# Side-chain replacements in a nanobody against an addiction module antitoxin

The target is an addiction module antitoxin from Gammaproteobacteria, possibly one domain of the full protein.

Target sequence: MIVRYSDAFKRQLKRLSRRYRRIRSDVQPLLDQLCDGATPGDRIQVRGHVLYKVRVKNSDATRGKSGGYRIIYYLQTESERLLVAIYSKSDQGDIPHEILLEIIEQDD

Starting nanobody (VHH): QVQLQESGGGLVQAGGSLRLSCAASGITSNSYFVAWYRQTPGKQRERIAIIVLGVYSLYVDSVKGRFTISRDDAKNTMYLQMNSLIPEDTAVYYCNLLLVRDGVETEFWGRGTQVTVSS

Backbone model:
């Protein structure tokens, strides 16, 4: 299984890592699951494209605060997964589904 | 109440540059998306730039590489840097803010600022 990273995902991961030092270890279990061919998370279907939204624990978050990471990935082919977006729920509301498609379409 | 006010429009020669500003007030949530739209007479408003994920921006093809959207959260201000302007960029430019709260989307608009590009 091939896991690819969009430019949007890479930039946001870099930004979040300045504030949340454990973000990469928090995300690693998801990456392992995707590499193994699992499709965790809630399915999103928009205009014939299949995306998933996964909630990932933020181990840097304070007790009692809602939030965690949200990660969007896209089933590009049977053997390819594209990480589309990552954000903290405490920092940002959910991305409209049409905008997620625009991120995919404009990814270089 | 959220209010948006654009500034920085005007008349500019083709090949020139302008920087539009949008001052925002009344924002009480961090769950929002900021965008610039433009409209020429007789056509629908077109979203030309949007900031997603705080640091990632999307553009329509006609402005990509020439326009840059940005924001300064400390000043609650967003910007559109417009370079290499052409007469086809002549339009009213609108600042847009989309709040997403509990699954409900609410849009706010500025009054618009005219940009006129002379050949």
């Amino acid at each position: 299984m091939i896991v690819r990273y969009s430019d949007a995902f890479k930039r946001q991961l870099k930004r979040l890592s300045r504030r949340y030092r454990r973000i990469r270890s928090d995300v690693q279990p998801l990456l392992d699951q995707l590499c193994d061919g699992a499709t965790p998370g809630d399915r999103i279907q928009v205009r014939g494209h299949v995306l998933y939204k996964v909630r990932v624990k933020n181990s840097d978050a304070t007790r009692g605060k809602s939030g965690g990471y949200r990660i969007i990935y896209y089933l590009q082919t049977e053997s390819e997964r594209l990480l589309v977006a990552i954000y903290s729920k405490s920092d940002q509301g959910d991305i409209p589904h049409e905008i997620l498609l625009e991120i995919i379409e404009q990814d270089d | 109440q959220v209010q948006l006010q654009e500034s920085g429009g005007g008349l500019v020669q083709a090949g020139g540059s302008l920087r539009l500003s949008c001052a925002a007030s009344g924002i009480t949530s961090n769950s929002y998306f900021v965008a610039w739209y433009r409209q020429t007479p007789g056509k629908q408003r077109e979203r030309i730039a949007i900031i997603v994920l705080g640091v990632y921006s999307l553009y329509v093809d006609s402005v990509k590489g020439r326009f840059t959207i940005s924001r300064d959260d400390a000043k609650n201000t967003m910007y559109l840097q417009m370079n290499s302007l052409i007469p086809e960029d002549t339009a009213v430019y609108y600042c847009n803010l989309l709040l997403v709260r509990d699954g409900v989307e609410t849009e706010f608009w500025g009054r618009g600022t005219q940009v006129t590009v002379s050949s």

The target site has two helical stretches, one bearing D7, A8, R11, Q12 and R15 and the other I99, E102, I103 and Q106, along with a loop from K89 to P96. Numbering is sequential along each chain and follows no antibody scheme.

All structures and effects on binding here are computational judgments from a predicted interface, not measurements. Every replacement is in the binder, and each mutant is compared with the baseline, the best design so far.

## L58->S

What happens with L58->S in CDR2?

Predicted affinity decreases sharply. The baseline leucine rests against target E102, I103 and Q106, whereas the mutant cannot be placed reliably. Serine is probably too short and polar to cover this partly hydrophobic helix face.

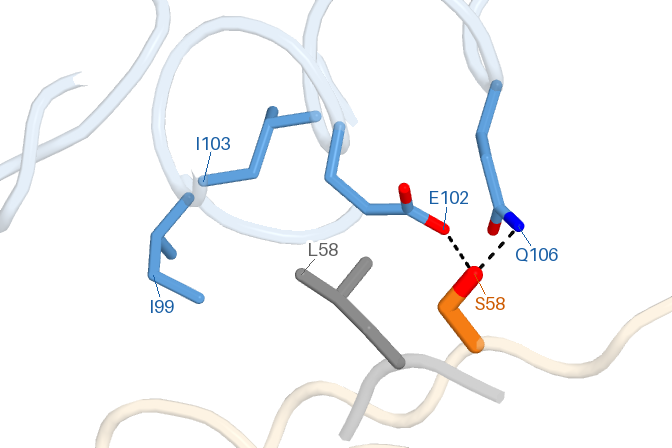
L58->S beside target I99, E102, I103 and Q106, with the old side chain gray, the new one orange and target residues blue. Only one of the repeated predictions is pictured each time, with dashes for its possible hydrogen bonds; the description keeps to bonds found in a majority of the models.

## V52->Y, V55->Y, Y56->Q and L58->R

How does CDR2 take V52->Y, V55->Y, Y56->Q and L58->R together?

The combination is computed to be strongly unfavorable, and no dependable complex emerges. In the baseline, V52 meets target I99 and I103, V55 meets target R11 and R15, and Y56 and L58 share target I103. Bulky rings may crowd the valine sites while polar groups weaken hydrophobic packing, but these effects cannot be separated.

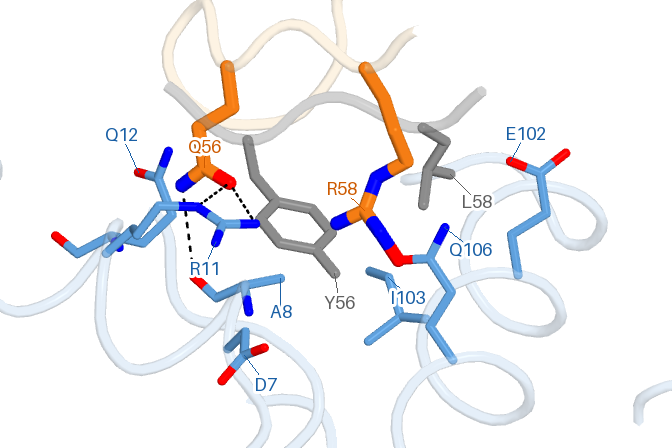
Y56->Q and L58->R with target D7, A8, R11, Q12, E102, I103 and Q106.

## S31->I, I50->L, Y56->W and Y59->F

What follows from S31->I in CDR1 with I50->L, Y56->W and Y59->F in CDR2?

The predicted effect is strongly negative, leaving the binder's placement uncertain. Beforehand, S31 and I50 only graze target G93 and I99, respectively, and Y56 lies against target D7, A8 and I103. Y59 hydrogen-bonds to target Q106 through its backbone, which phenylalanine could also do, so altered shape at the other positions may matter more.

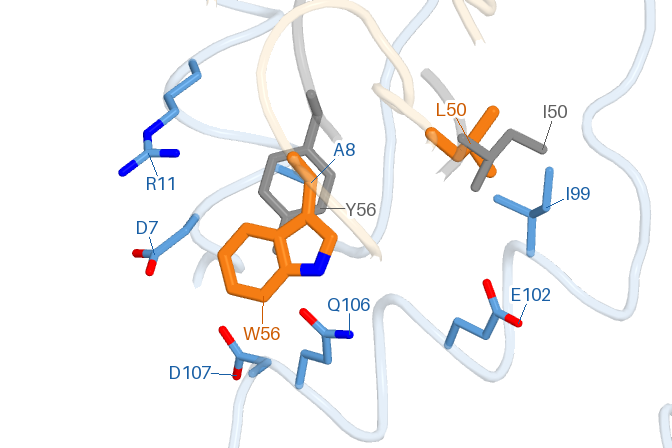
Y56->W and I50->L with target D7, A8, R11, I99, E102 and Q106.

## N30->S

Does N30->S in CDR1 shift the prediction?

Predicted affinity is essentially unchanged, and the baseline keeps N30. Asparagine hydrogen-bonds to the backbone of target S90 and leans on target D91, while the shorter serine merely brushes D91. That hydrogen bond therefore seems to contribute little.

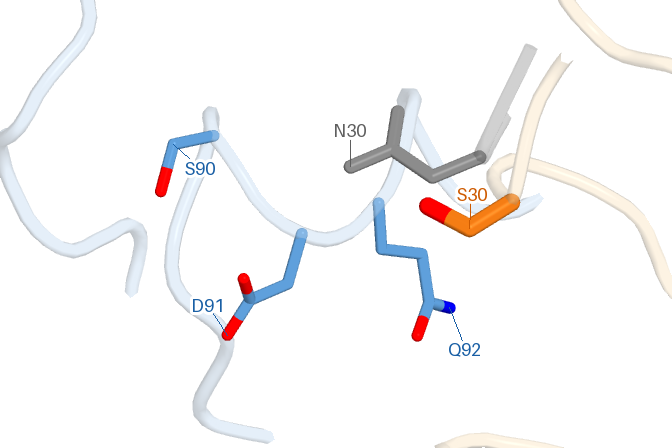
N30->S next to target S90, D91 and Q92.

## S31->P

How does S31->P in CDR1 fare?

It is computed to be highly unfavorable, with no trustworthy bound arrangement. Serine's faint contact with target G93 does not explain such a loss. Proline restricts the backbone and lacks an amide hydrogen, so it may distort CDR1.

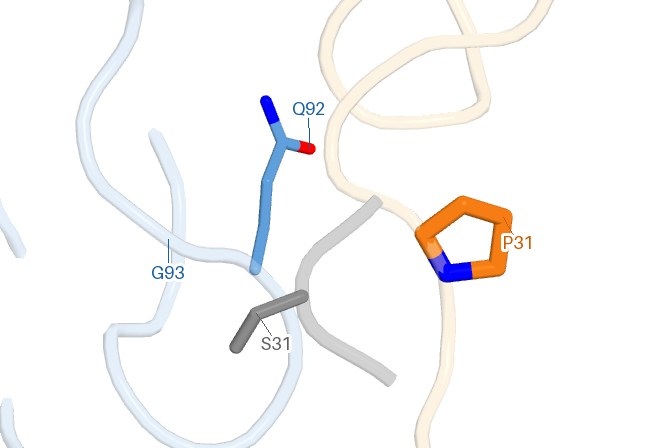
S31->P laid onto the baseline pose, near target Q92 and G93.

## V55->T, Y56->D, L58->M and V100->T

What do V55->T, Y56->D and L58->M in CDR2 do alongside V100->T in CDR3?

Predicted affinity decreases greatly, and the mutant's contacts cannot be established. The original CDR2 residues cover both target helices, while V100 just reaches target D94. Aspartate at 56 removes a ring and could repel target D7, although any of the replacements may contribute.

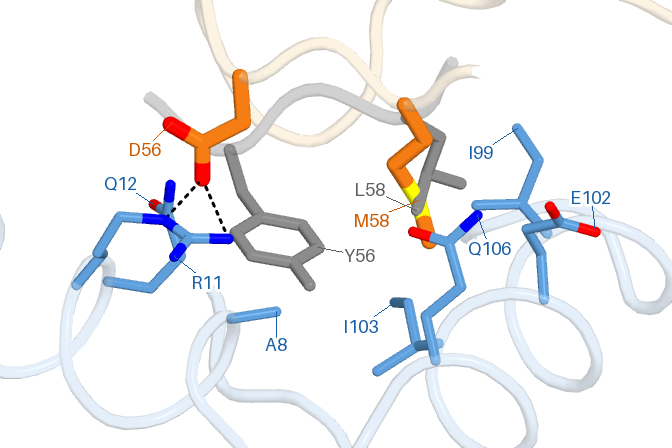
Y56->D and L58->M among target A8, R11, Q12, E102, I103 and Q106.

## L58->I

What difference does L58->I make in CDR2?

The predicted effect is negative. Isoleucine retains leucine's contacts with target E102 and Q106 but loses target I103, and the backbone hydrogen bond from binder Y59 to target Q106 disappears. Both side chains are hydrophobic and equal in size, so branching closer to the backbone probably fits this helix less well.

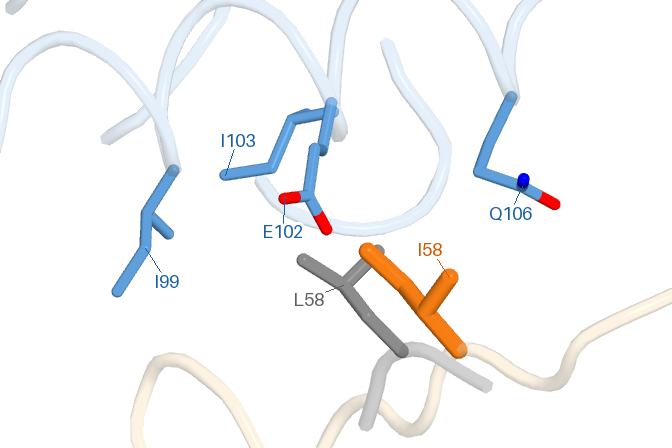
L58->I facing target I99, E102, I103 and Q106.

## S31->M, F33->Y, Y56->F and L58->G

What if CDR1 receives S31->M and F33->Y while CDR2 receives Y56->F and L58->G?

This mutant is computed to be very unfavorable and has no well-defined binding position. Baseline F33 sits against target Q92, I95 and P96, where an added hydroxyl may not fit. Glycine removes the side chain at 58 that covers target I103, a plausible cause given L58->S, though not isolated here.

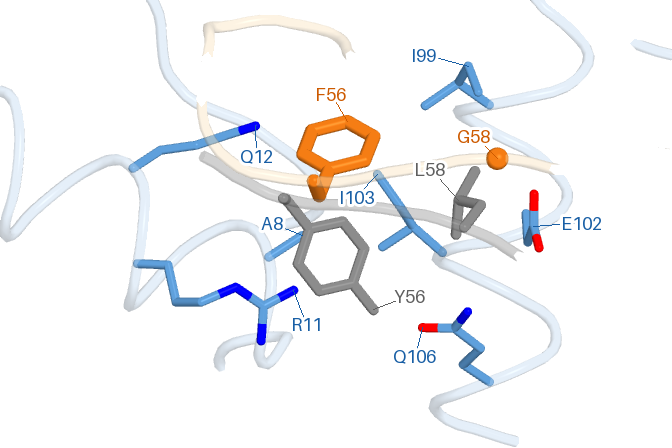
Y56->F and L58->G with target A8, R11, Q12, E102, I103 and Q106.

## F33->V

How does the interface respond to F33->V in CDR1?

Predicted affinity decreases steeply, and the complex is no longer modelled with confidence. Phenylalanine spreads across target Q92, I95 and P96. Valine is also hydrophobic, but probably lacks the reach and flat surface to cover this loop.

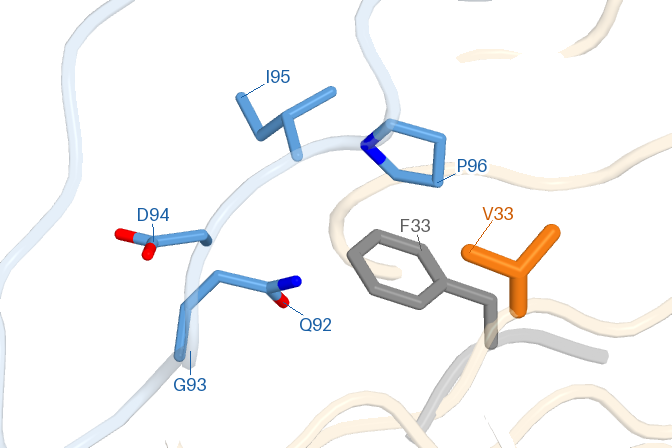
F33->V beside target Q92, G93, D94, I95 and P96.

## F33->S, V55->H, Y56->K and V100->Y

What comes of F33->S, V55->H, Y56->K and V100->Y, spanning all three CDRs?

The predicted effect is large and negative, with no reliable placement. The binder loses the F33 ring from target I95 and P96, and the Y56 ring from target A8 and I103. Lysine might also be repelled by target R11, but the cause remains unresolved.

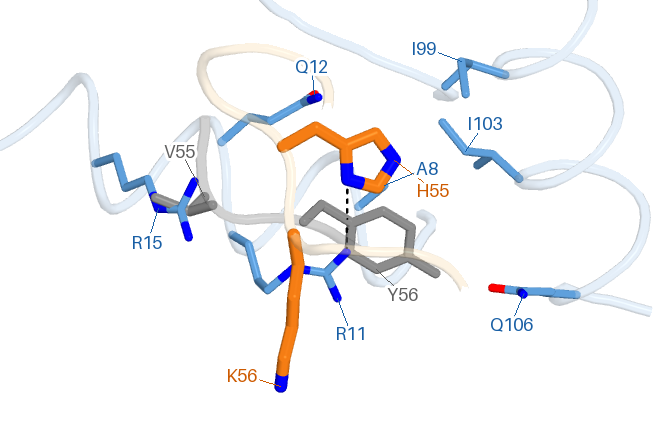
V55->H and Y56->K with target A8, R11, Q12, R15 and I103.

## N30->G, G54->L, L58->G and V100->Y

Where do N30->G, G54->L, L58->G and V100->Y take the design?

Together they are computed to be strongly unfavorable, and the bound geometry becomes uncertain. In CDR2, G54 skims target R15 and Q92, where leucine may lack room. Losing L58's packing against target E102, I103 and Q106 is another possible explanation.

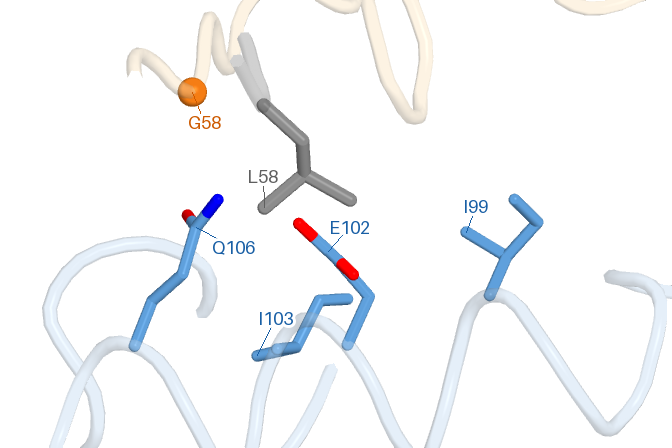
L58->G opposite target I99, E102, I103 and Q106.

## Y56->R

What does Y56->R do on its own in CDR2?

Predicted affinity decreases by a wide margin. Tyrosine spans target D7, A8 and I103, linking both helices, while the mutant finds no convincing fit. Arginine could in principle pair with target D7, but the ring's packing appears more valuable, and target R11 may repel it.

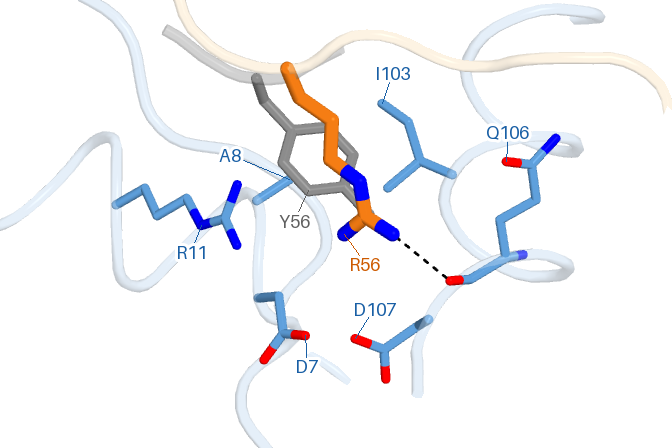
Y56->R amid target D7, A8, R11, I103, Q106 and D107.

## I50->F

How does I50->F in CDR2 compare with the baseline?

Its predicted effect is strongly negative, and its position on the target is unresolved. Isoleucine makes only glancing contact with target I99, but light contact need not mean spare room. The ring may crowd the target helix or neighboring binder residues.

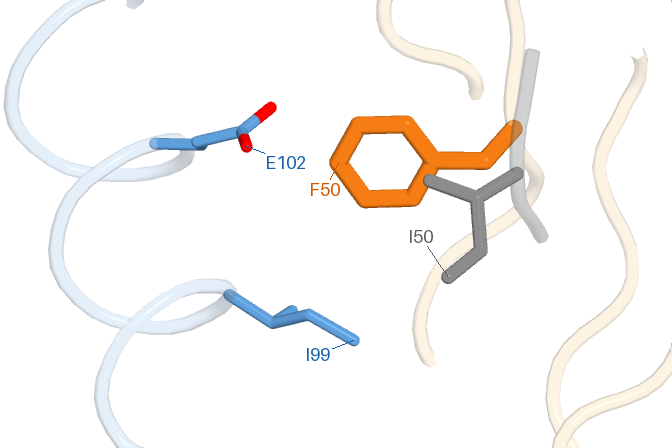
I50->F near target I99 and E102.

## R101->D

What does the charge reversal R101->D in CDR3 bring?

Predicted affinity increases, and this mutant becomes the baseline. Neither side chain touches the target consistently, so direct contacts do not explain the gain. Elsewhere, binder I50 settles against target I99, while binder V55 loses its packing with target R15. A negative charge may better suit the target's many basic residues, or may shift CDR3.

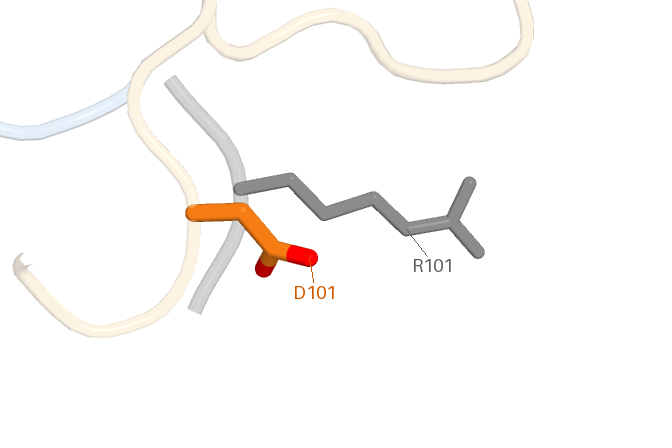
R101->D, with no target residue close enough to be drawn.

## S31->W

With D101 in place, what does S31->W do in CDR1?

The replacement is computed to be highly unfavorable and yields no credible pose. Serine lightly touches target Q92 and G93, where tryptophan may be too bulky. Together with S31->P, this suggests a need for a small residue that leaves the backbone unconstrained.

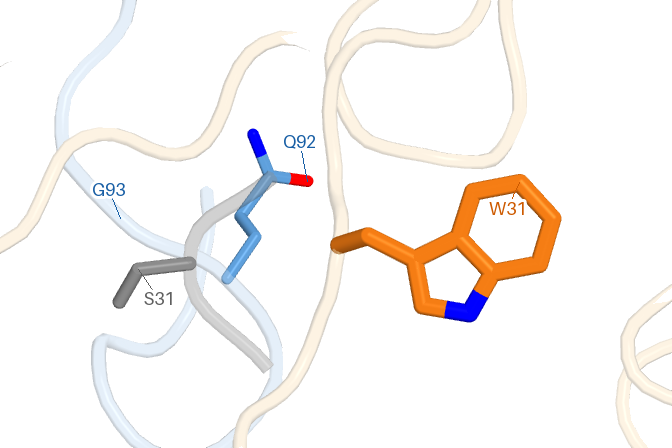
S31->W laid onto the baseline pose, beside target Q92 and G93.

## F33->H, L53->A, G54->S and L99->R

How do F33->H in CDR1, L53->A and G54->S in CDR2, and L99->R in CDR3 work together?

The predicted effect is positive, and all four enter the baseline. Histidine keeps a ring against target I95 and P96 and adds a hydrogen bond to the backbone of target D94. Alanine at 53 retains target Q12 but gives up target A85, Y87 and I95, while S54 only grazes target Q92.

Unlike the leucine before it, R99 makes steady contact, resting on target G93 despite the like charge of target K89 nearby. Binder V52 trades target I103 for I95, binder V55 gains target R11 and Q12, and binder E105 leaves target P96. The new hydrogen bond may help, but no single replacement can be credited.

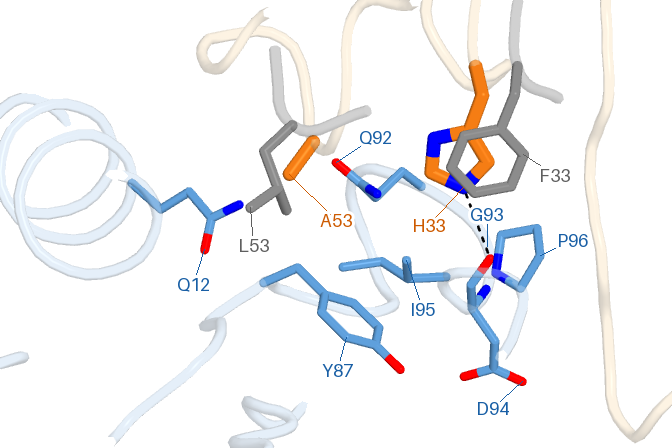
L53->A and F33->H with target Q12, Y87, Q92, D94, I95 and P96.

## V55->G

What is the consequence of V55->G in CDR2?

Predicted affinity decreases, so V55 stays. Valine lies against target R11, Q12 and R15, whereas glycine scarcely reaches R15. Binder S54 gains a hydrogen bond to target Q12 and binder A53 shifts from target Q12 to Q92, but binder V52 loses target I99. Valine likely steadies CDR2 by resting on the carbon stems of those long polar side chains.

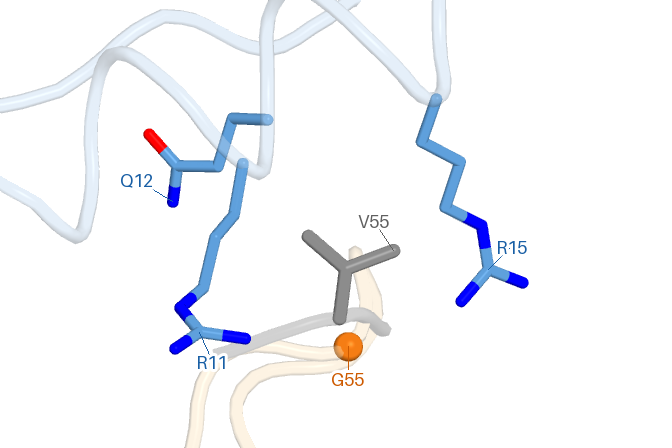
V55->G alongside target R11, Q12 and R15.

## V52->L

How does V52->L in CDR2 turn out?

It is computed to be favorable and joins the baseline. Leucine contacts target I95 and I99, as valine does, and its extra length may fill that hydrophobic space better. Its neighbors adjust: binder A53 moves from target Q12 to Q92, binder H33 releases target I95, and binder V55 releases target R11.

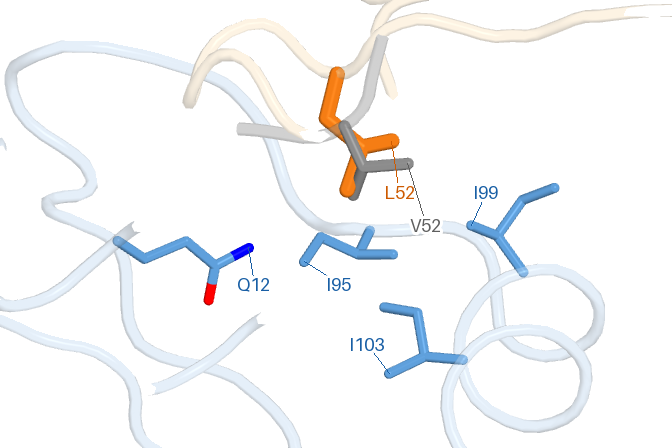
V52->L with target Q12, I95, I99 and I103.

## The resulting design

The best design carries F33->H, V52->L, L53->A, G54->S, L99->R and R101->D. Its predicted affinity is far above that of the start, and its interface is modelled with confidence.

Final sequence: QVQLQESGGGLVQAGGSLRLSCAASGITSNSYHVAWYRQTPGKQRERIAIILASVYSLYVDSVKGRFTISRDDAKNTMYLQMNSLIPEDTAVYYCNLLRVDDGVETEFWGRGTQVTVSS

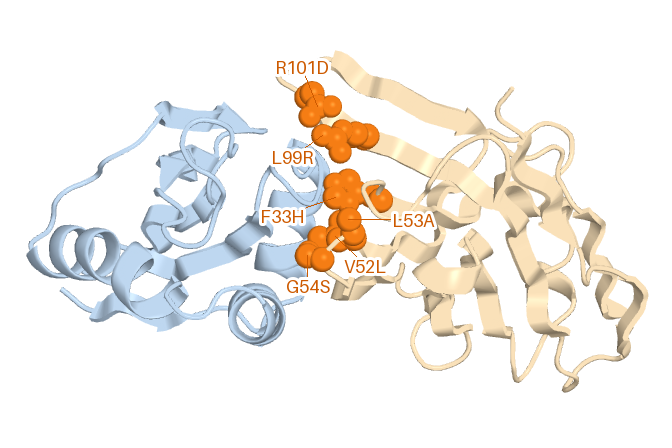
The whole final complex, with the target pale blue, the binder pale orange and side chains that differ from the start as orange spheres.

## What does this target want from a binder?

The predictions favor a closely fitted, largely hydrophobic CDR2. Binder I50 and L52 cover target I99, with L52 also reaching target I95. Valine suits 55 against target R15, tyrosine suits 56 against target D7, A8 and R11, and leucine suits 58 against target E102, I103 and Q106. In CDR1, position 33 appears to need a ring over target P96, and histidine there also bonds to the target D94 backbone.

Polar contacts surround this packing in the final model. Binder R47 and D101 form salt bridges with target E102 and K89, respectively, and binder S54 hydrogen-bonds to target Q12. The backbones of binder S54, Y59 and V100 bond to target Q92, Q106 and D94, in that order. Like charges remain close at binder R99 with target K89 and binder D102 with target D94, so not every contact is necessarily helpful.

The predictions argue against serine or isoleucine at binder position 58, valine at 33, glycine at 55 and arginine at 56. They also disfavor proline or tryptophan at 31 and phenylalanine at 50, even though the original residues there hardly meet the target in the starting design.